# Nanobody substitutions against 7,8-dihydroneopterin aldolase

The target is 7,8-dihydroneopterin aldolase from Bacteroidales.

Target sequence: MTTTIEINRLRLYAFHGVLPREREVGNEFEVTLHLECDMTEAMTCDRLDGTVSYADVIELVKAEMAVPSQLLEHVAWRIKSAVERDLPKVTGGYIKVAKLRPPVTAQLESAAVTLKWNNNG

Starting nanobody, numbered sequentially: EVQLVESGGGLVQAGGSLRLSCAASGFTFSDHWMGWYRQAPGKQRVVVASITTKGRTVYPDSVKGRFTISRDNAKNTVYLQMNSLKPEDTAVYYCAKDTIEDGVWRPHWGQGTQVTVSS

Predicted starting complex, target first:
């Protein structure tokens, strides 16, 4: 049995992008995470209640988003790598990084990359 | 008023090391994220290290493994240890107080310290 930690649509201003002006001016982003822990590891996540595990995930995401990358895929990978480093009890999940109102000639709310993984090894 | 004073810059040969220090005053240091940024001539100021209130550190790929940010909350000081320096690391380095925890980007900057890496 697994538990899921969900961070839904965390709104952040950041400077990711392939275009130089995106890295200069920045864009608004939304980050969504669903992180899975097995039943044994749910107690370990709760053992961080003195520091609130949701708060630690949010801090991790904010920290990685503060350092720009060109590709949203790389941003998502960096966040996953940080989760693996700092929250080793997480067994899988997904991370969605959305750039709001991207600089394209289409009328759309966002363009996003979703990274899904499972580390049952 | 917020004051950030950088020191420790200088001229160093490629492959060498420098340790930068930033003395902070005018705010509750332990409550704020701190960072180091650099600006090469004609370039934008870019982040090279960030440290949260809980000590989490983040680096861009260009310096990861070579640079280490740390903080001493008792001395209101943030440090940047720079190892294996390259000529492309030549820049003015700035200490920064970041407040992005609330989704608002409001960095305060020091005056900067010059780092020059000769080949």
């Amino acid at each position: 049995m697994t538990t899921t930690i969900e961070i839904n649509r965390l709104r952040l201003y950041a400077f990711h992008g392939v275009l130089p002006r995106e890295r200069e001016v920045g864009n608004e982003f939304e980050v969504t995470l669903h992180l899975e822990c097995d039943m044994t590891e749910a107690m370990t996540c709760d053992r961080l209640d003195g520091t609130v595990s949701y708060a630690d995930v949010i801090e991790l995401v904010k920290a990685e988003m503060a350092v720009p990358s060109q590709l949203l895929e790389h941003v998502a990978w960096r966040i996953k790598s940080a989760v693996e480093r700092d929250l080793p009890k997480v067994t899988g999940g997904y991370i969605k990084v959305a750039k709001l109102r991207p600089p394209v000639t289409a009328q759309l709310e966002s363009a996003a990359v979703t990274l899904k993984w499972n580390n049952n090894g | 008023e917020v004051q950030l004073v950088e020191s420790g810059g200088g001229l160093v040969q490629a492959g060498g090391s420098l340790r930068l220090s930033c003395a902070a005053s005018g705010f509750t240091f332990s409550d704020h994220w701190m960072g180091w940024y650099r600006q090469a001539p004609g370039k934008q100021r870019v982040v090279v290290a960030s440290i949260t209130t809980k000590g989490r550190t983040v680096y861009p790929d260009s310096v990861k493994g070579r640079f280490t940010i740390s903080r001493d909350n008792a001395k209101n000081t943030v440090y940047l240890q720079m190892n294996s320096l390259k000529p492309e690391d030549t820049a003015v380095y700035y200490c920064a107080k970041d407040t992005i925890e609330d989704g608002v980007w409001r960095p305060h900057w020091g005056q900067g310290t010059q780092v020059t890496v000769s080949s």

All structures and effects on binding are a prediction model's estimates, not measurements.

## Candidate 1: T52A+T53S+R56Y

In the binder's CDR2, Thr52 hydrogen-bonds to target Glu59, which Thr53 grazes. Binder Arg56 forms salt bridges with target Glu59 and Asp86 and rests on Leu60 and Ala63, near the like-charged Arg85.

Compared with the starting sequence, the variant's predicted binding is judged worse. No reliable pose emerges, perhaps because alanine and tyrosine give up the original bonds to Glu59.

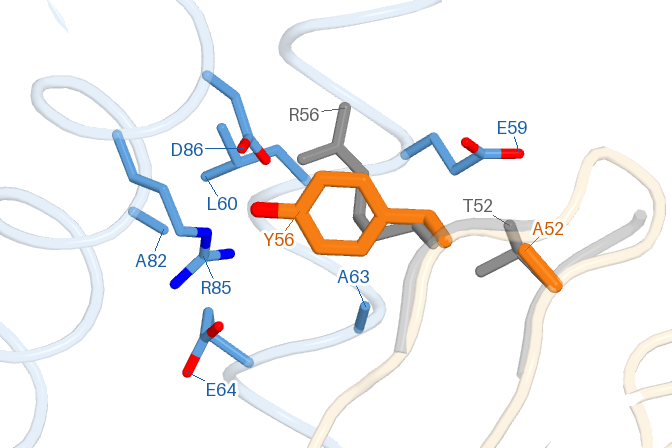
R56Y and T52A overlaid on the parent pose, with old side chains gray, new ones orange and target residues, including Glu59 and Asp86, blue. These views use one predicted model apiece and draw its polar contacts as dashes; the description keeps to bonds found in a majority of the models.

## Candidate 2: W33Y+R56K+T57R+Y59F

Besides the salt-bridging Arg56, this changes binder Trp33 in CDR1, which covers target Lys62 and Ala63. Binder Thr57 and Tyr59 only brush target Arg85 and Val67, respectively.

Predicted binding trails that of the parent sequence. The new contacts are uncertain, but tyrosine offers less packing surface, and Arg57 might repel target Arg85.

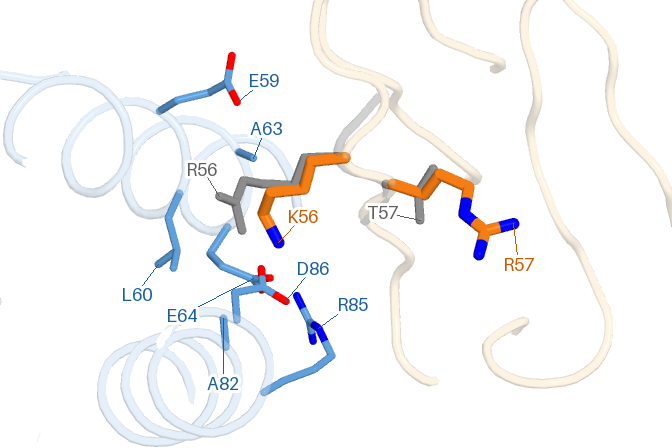
R56K and T57R on the parent pose, near target Glu59, Arg85 and Asp86.

## Candidate 3: W33F+T52H+K54N+R56Y

Binder Thr52, Lys54 and Arg56 all meet target Glu59, while binder Trp33 lies farther along the same helix.

With these substitutions, the modelled complex weakens. The nanobody cannot be placed confidently, possibly because so much changes around Glu59 at once.

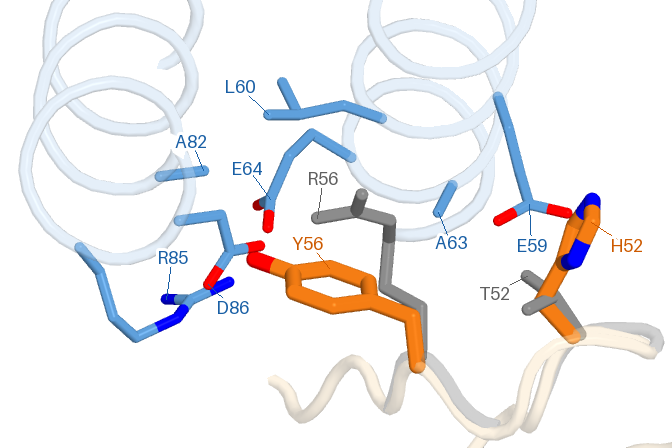
R56Y and T52H on the parent pose, near target Glu59 and Ala63.

## Candidate 4: V58I+Y59N+E101K

Binder Val58 sits against target Ala63, Glu64 and Val67, and binder Tyr59 skims Val67. In CDR3, Glu101 has a backbone hydrogen bond with target Lys62.

Set against the parent sequence, this variant is predicted to bind worse. Its pose is unresolved, though placing lysine beside Lys62 could cause repulsion.

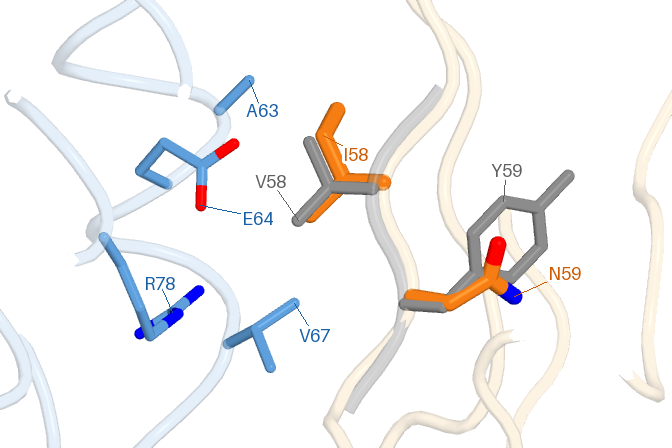
V58I and Y59N on the parent pose, near target Glu64 and Val67.

## Candidate 5: W33H+T52H+E101D

Binder Trp33 and Glu101 both contact target Lys62, and binder Thr52 bonds to target Glu59.

Computed binding falls short of the parent's. No dependable structure results, but histidine plausibly makes a poor replacement for tryptophan's broad, largely nonpolar face.

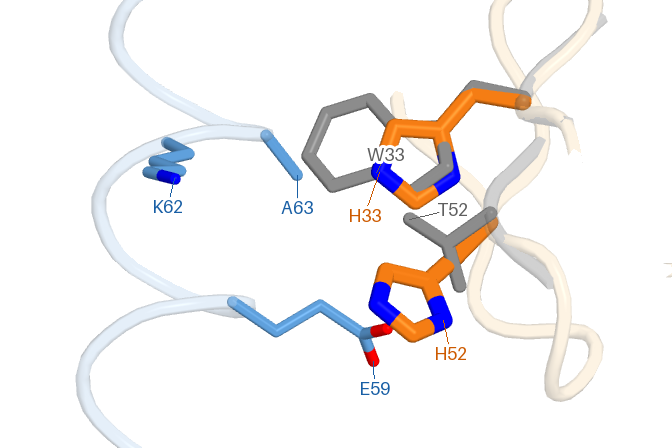
T52H and W33H on the parent pose, near target Glu59, Lys62 and Ala63.

## Candidate 6: W33Y+K54R+V58N+I100D

Binder Trp33, Lys54 and Val58 line the target from Glu59 to Val67, while Ile100 in CDR3 just reaches target Ala66.

Owing to these changes, the complex is expected to weaken. Its geometry is uncertain. Polar asparagine and aspartate may be ill suited to the nonpolar Ala66 and Val67.

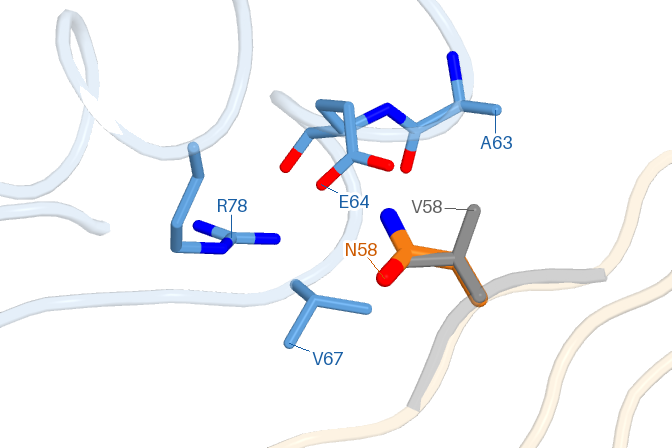
V58N on the parent pose, near target Ala63, Glu64 and Val67.

## Candidate 7: T52S+R56Y+I100L

Binder Thr52 and Arg56 hold target Glu59, with the arginine also pairing with Asp86. Binder Ile100 lightly touches target Ala66.

Against the parent sequence, predicted binding is judged far better, and this variant becomes the parent.

The pose shifts. Tyr56 lies against target Leu60, Ala63, Glu64, Ala82 and Asp86 and hydrogen-bonds to Glu64, while binder Ser52 makes little contact and Leu100 nothing steady. Binder Ser50 gains a hydrogen bond to the target's Ala63 backbone, and Trp33 reaches target Ala66. Binder Thr53 replaces Lys54 against target Glu59.

A neutral ring with a hydroxyl probably suits this partly nonpolar patch near Arg85. Yet candidates 1 and 3 also carry R56Y, so any benefit appears to depend on the accompanying residues.

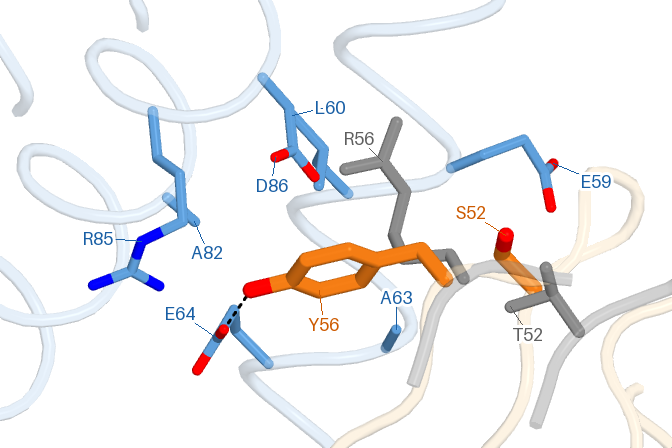
R56Y and T52S among target Glu59, Leu60, Glu64 and Ala82.

## Candidate 8: Y56W+D98W+G103D+R106M

Binder Tyr56 now occupies the helical patch. In CDR3, Asp98 forms a salt bridge with target Lys62, Gly103 grazes target Arg11, and Arg106 leans on target Tyr13.

Predicted binding trails the parent's by a wide margin. There is no trustworthy pose, and the bulky tryptophans may crowd the interface.

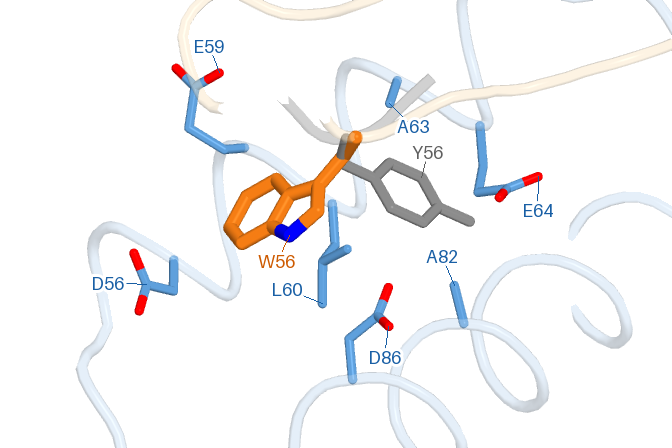
Y56W near target Leu60, Glu64 and Asp86.

## Candidate 9: S50W+Y56H+D98P

Binder Ser50, Tyr56 and Asp98 make polar contacts with target Ala63, Glu64 and Lys62, respectively.

With these replaced, the modelled complex weakens sharply. Its arrangement is unclear, but tryptophan seems unlikely to fit where serine approaches the target backbone so closely.

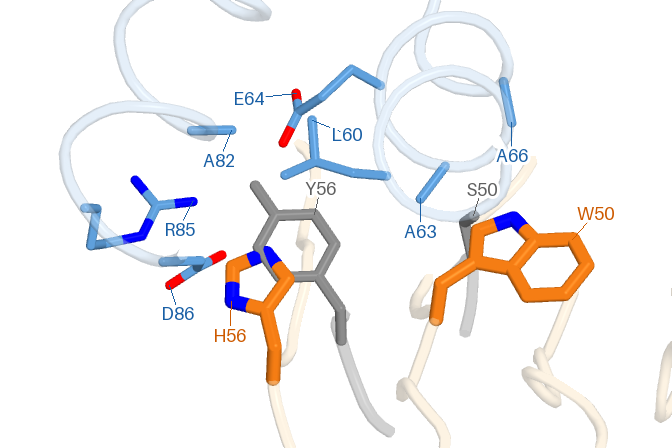
Y56H and S50W near target Ala63, Glu64 and Ala66.

## Candidate 10: S52I+Y56R+L100I

Binder Ser52 skims target Glu59 and Ala63, Tyr56 bonds to target Glu64, and binder Leu100 has no stable partner.

Compared with the parent sequence, the variant is predicted to bind far worse, and it finds no convincing pose. It amounts to the starting sequence with isoleucine at 52, so losing the tyrosine's packing is a plausible cause.

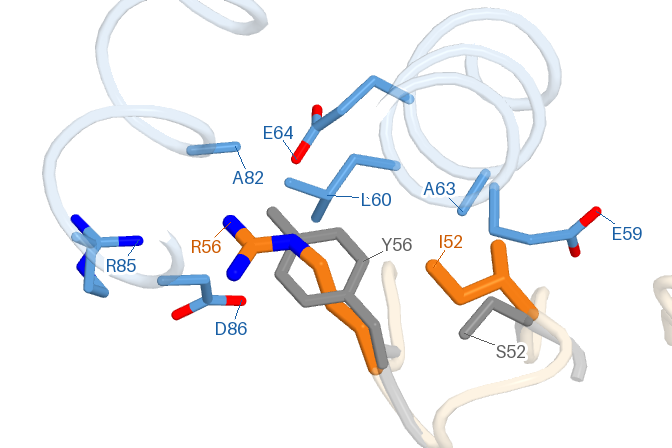
Y56R and S52I on the parent pose, near target Glu59, Glu64 and Arg85.

## Candidate 11: Y56R+T57E+V58N

Binder Tyr56 and Val58 share target Ala63 and Glu64, while Thr57 between them makes no lasting contact.

Computed binding lags behind the parent's. In a shifted pose, Arg56 forms a salt bridge with target Asp56, Asn58 retains only Ala63, and binder Trp33 leaves target Lys62 and Ala63. The new charge pair apparently cannot repay the lost packing.

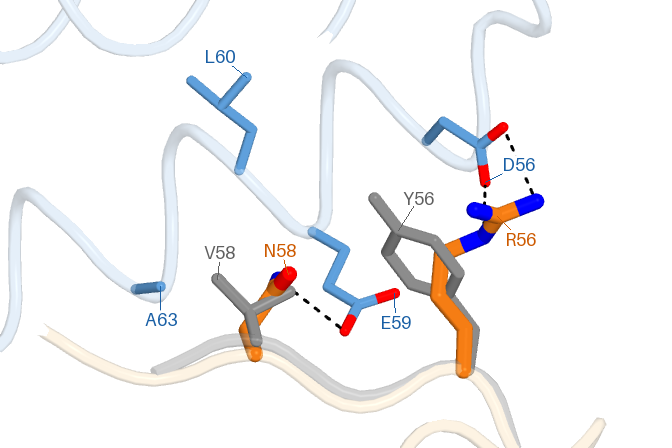
Y56R and V58N near target Asp56 and Ala63, with the parent overlaid on the new pose.

## Candidate 12: S52T+T53I+Y56R

Binder Thr53 rests on target Glu59, which Ser52 brushes, and Tyr56 spans the patch between target Leu60 and Ala82.

Owing to these substitutions, the predicted complex weakens. Thr52 and Ile53 both meet Glu59, but Arg56 rests only on target Asp86, and binder Ser50 loses its hydrogen bond. Again, arginine seems unable to cover the same surface as the ring.

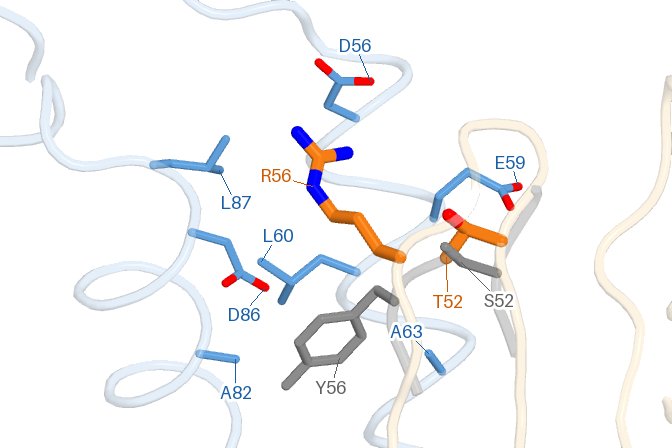
Y56R and S52T near target Glu59 and Asp86.

## Candidate 13: W33L+Y56H+D98Q+V104L

Binder Trp33, Tyr56 and Asp98 engage the target helices. Val104 in CDR3 nestles against the target's strand residues Arg11, Leu12, Tyr13 and Glu28.

Relative to the parent sequence, modelled binding is judged worse. His56 hydrogen-bonds to target Glu64, Arg85 and Asp86 but lacks tyrosine's packing. Leu33 loses target Ala66, Gln98 loses target Lys62, and Leu104 keeps valine's partners. Reduced packing on the helices may outweigh the added hydrogen bonds.

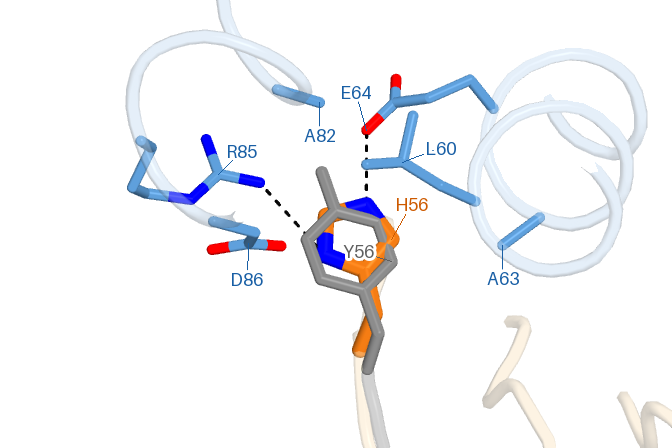
Y56H beside target Glu64, Arg85 and Asp86.

## Candidate 14: S50G+K54N+Y56V+V58I

Binder Ser50, Tyr56 and Val58 surround target Ala63, and binder Lys54 forms a salt bridge with target Asp56.

Predicted binding falls far below the parent's. No pose is reliable, but removing the serine hydroxyl, the lysine charge and the aromatic ring probably strips CDR2 of much of its hold.

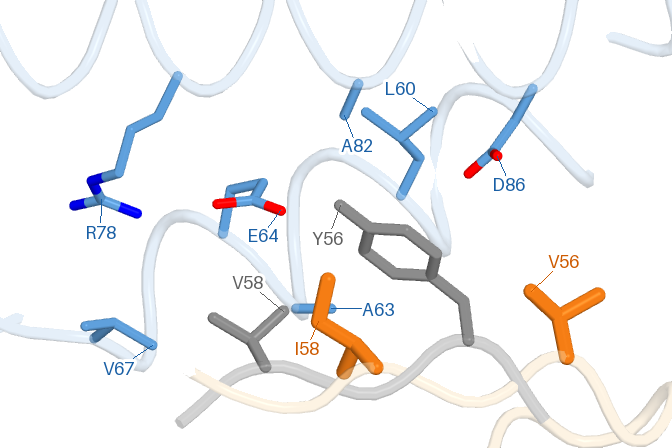
Y56V and V58I near target Ala63, Glu64 and Val67.

## Candidate 15: H32N+S52A+T53S+D98G

Binder His32 in CDR1 has no consistent partner. Ser52 grazes target Glu59, Thr53 rests against it, and Asp98 pairs with target Lys62.

With these substitutions, the modelled complex strengthens greatly, and the variant becomes the parent sequence.

Ser53 now hydrogen-bonds to Glu59 through both backbone and side chain, while Ala52 packs against it and Asn32 brushes it. Smaller side chains may let the loop settle around the glutamate. Gly98 makes no steady contact and Trp33 leaves Lys62, so the salt bridge and that packing appear dispensable here. No single substitution can be credited, especially as Ala52 and Ser53 also occur in candidate 1.

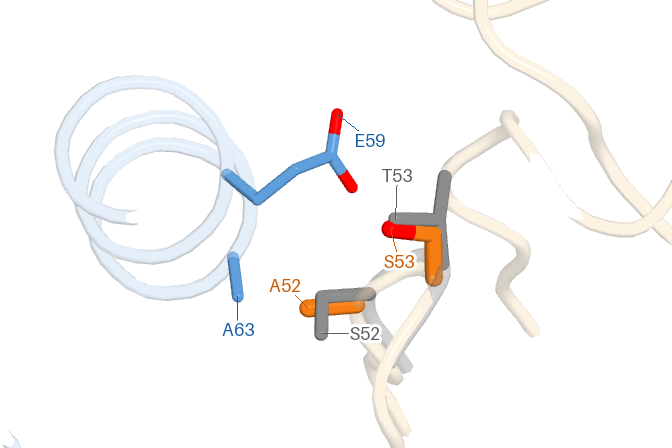
T53S and S52A beside target Glu59 and Ala63.

## Candidate 16: S50G+K54Y+R106L

Binder Ser50 bonds to the target's Ala63 backbone, Lys54 pairs with target Asp56, and Arg106 lies on target Tyr13.

Set against the parent sequence, predicted binding is far worse. The placement is uncertain, but glycine lacks the hydroxyl and tyrosine the charge, so those polar links are presumably lost.

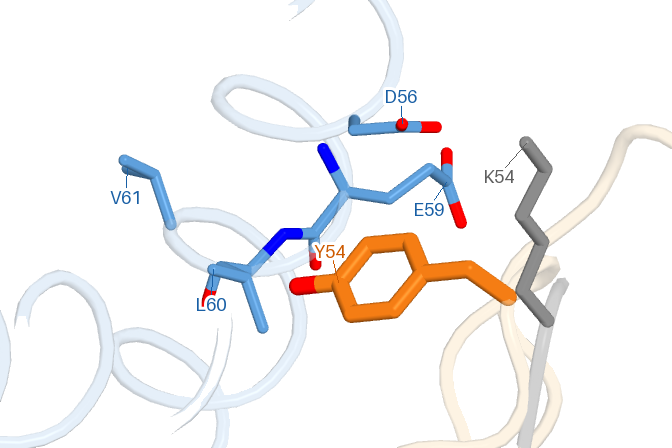
K54Y on the parent pose, near target Asp56 and Glu59.

## Candidate 17: K54N+V104W+W105I

Binder Lys54 pairs with target Asp56, and Val104 sits on the target strands. Binder Trp105 makes backbone-to-backbone hydrogen bonds with target Arg11 and Tyr13 and touches Leu12 and Lys62.

Computed binding trails far behind the parent's. Ile105 preserves tryptophan's contacts, but Asn54 hardly reaches Asp56. Trp104 trades target Tyr13 for target Phe29, Glu30 and Leu100. The lost salt bridge, excess bulk at 104 or a smaller side chain at 105 could each contribute.

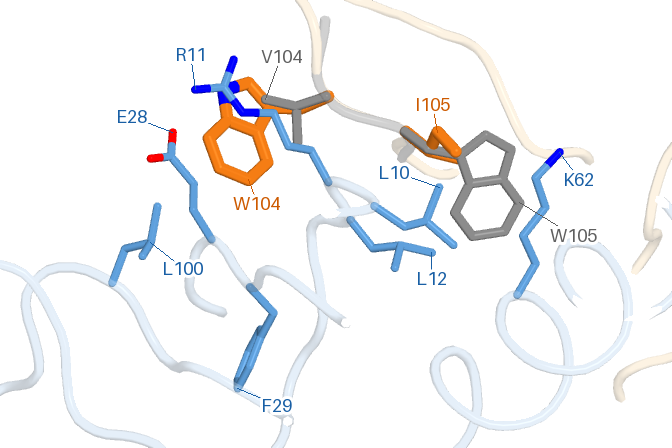
V104W and W105I near target Arg11, Leu12, Glu28 and Lys62.

## Candidate 18: A52T+S53T+Y56R+V58N

Binder Ala52 and Ser53 hold target Glu59. Tyr56 now hydrogen-bonds to target Arg85 as well as Glu64, and Val58 covers target Ala63, Glu64 and Val67.

Owing to these changes, the predicted complex weakens markedly. The Glu59 contacts survive, Arg56 forms salt bridges with target Glu64 and Asp86, and Asn58 bonds to Glu64. However, packing at both positions disappears, the arginine approaches Arg85, and binder Trp33 and Ser50 release Ala63. Polar links seem a poor exchange for close packing here.

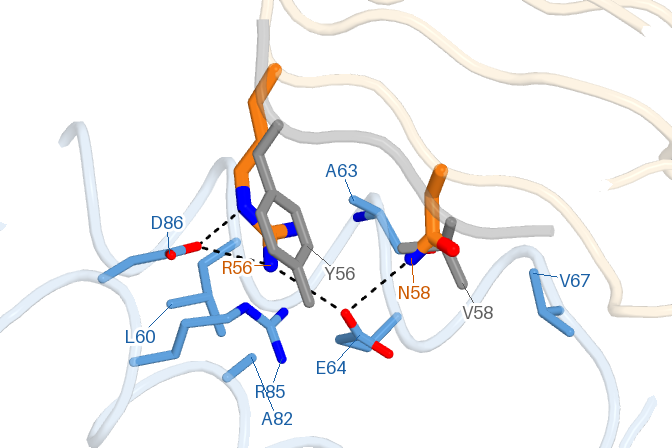
Y56R and V58N near target Glu64, Arg85 and Asp86.

## What the predictions favor

The best design is candidate 15, which retains R56Y and I100L from candidate 7. It differs from the start by H32N+T52A+T53S+R56Y+D98G+I100L and is predicted to bind far better, with a confidently modelled interface.

Final sequence: EVQLVESGGGLVQAGGSLRLSCAASGFTFSDNWMGWYRQAPGKQRVVVASIASKGYTVYPDSVKGRFTISRDNAKNTVYLQMNSLKPEDTAVYYCAKGTLEDGVWRPHWGQGTQVTVSS

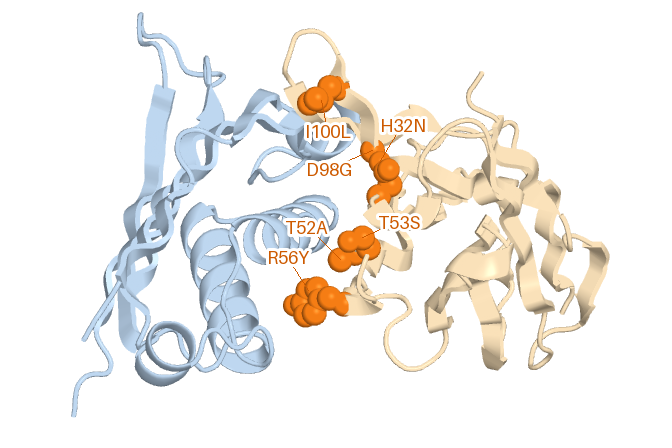
The whole final complex, with the target pale blue, the binder pale orange and side chains that differ from the start as orange spheres.

Because substitutions always come in groups, preferences at single positions are inferences. The predictions favor a CDR2 fitted closely to the target helices. Binder Tyr56 supplies a ring for target Leu60, Ala63 and Ala82 and hydrogen bonds for Glu64 and Arg85. Small residues at binder 52 and 53, the latter with a hydroxyl, suit target Glu59. Binder Ser50 reaches the target backbone, and Lys54 complements target Asp56.

Around this core, binder Trp33 and Val58, with framework Val47 and Pro60, provide nonpolar cover for target Ala63, Ala66 and Val67. In CDR3, a compact Val104, the Trp105 backbone and Arg106 engage the target strands.

The predictions disfavor combinations that replace binder Tyr56, put bulk at 50 or 52, remove the hydroxyl at 50 or the charge at 54, or make 58 polar, even when new salt bridges or hydrogen bonds form in exchange.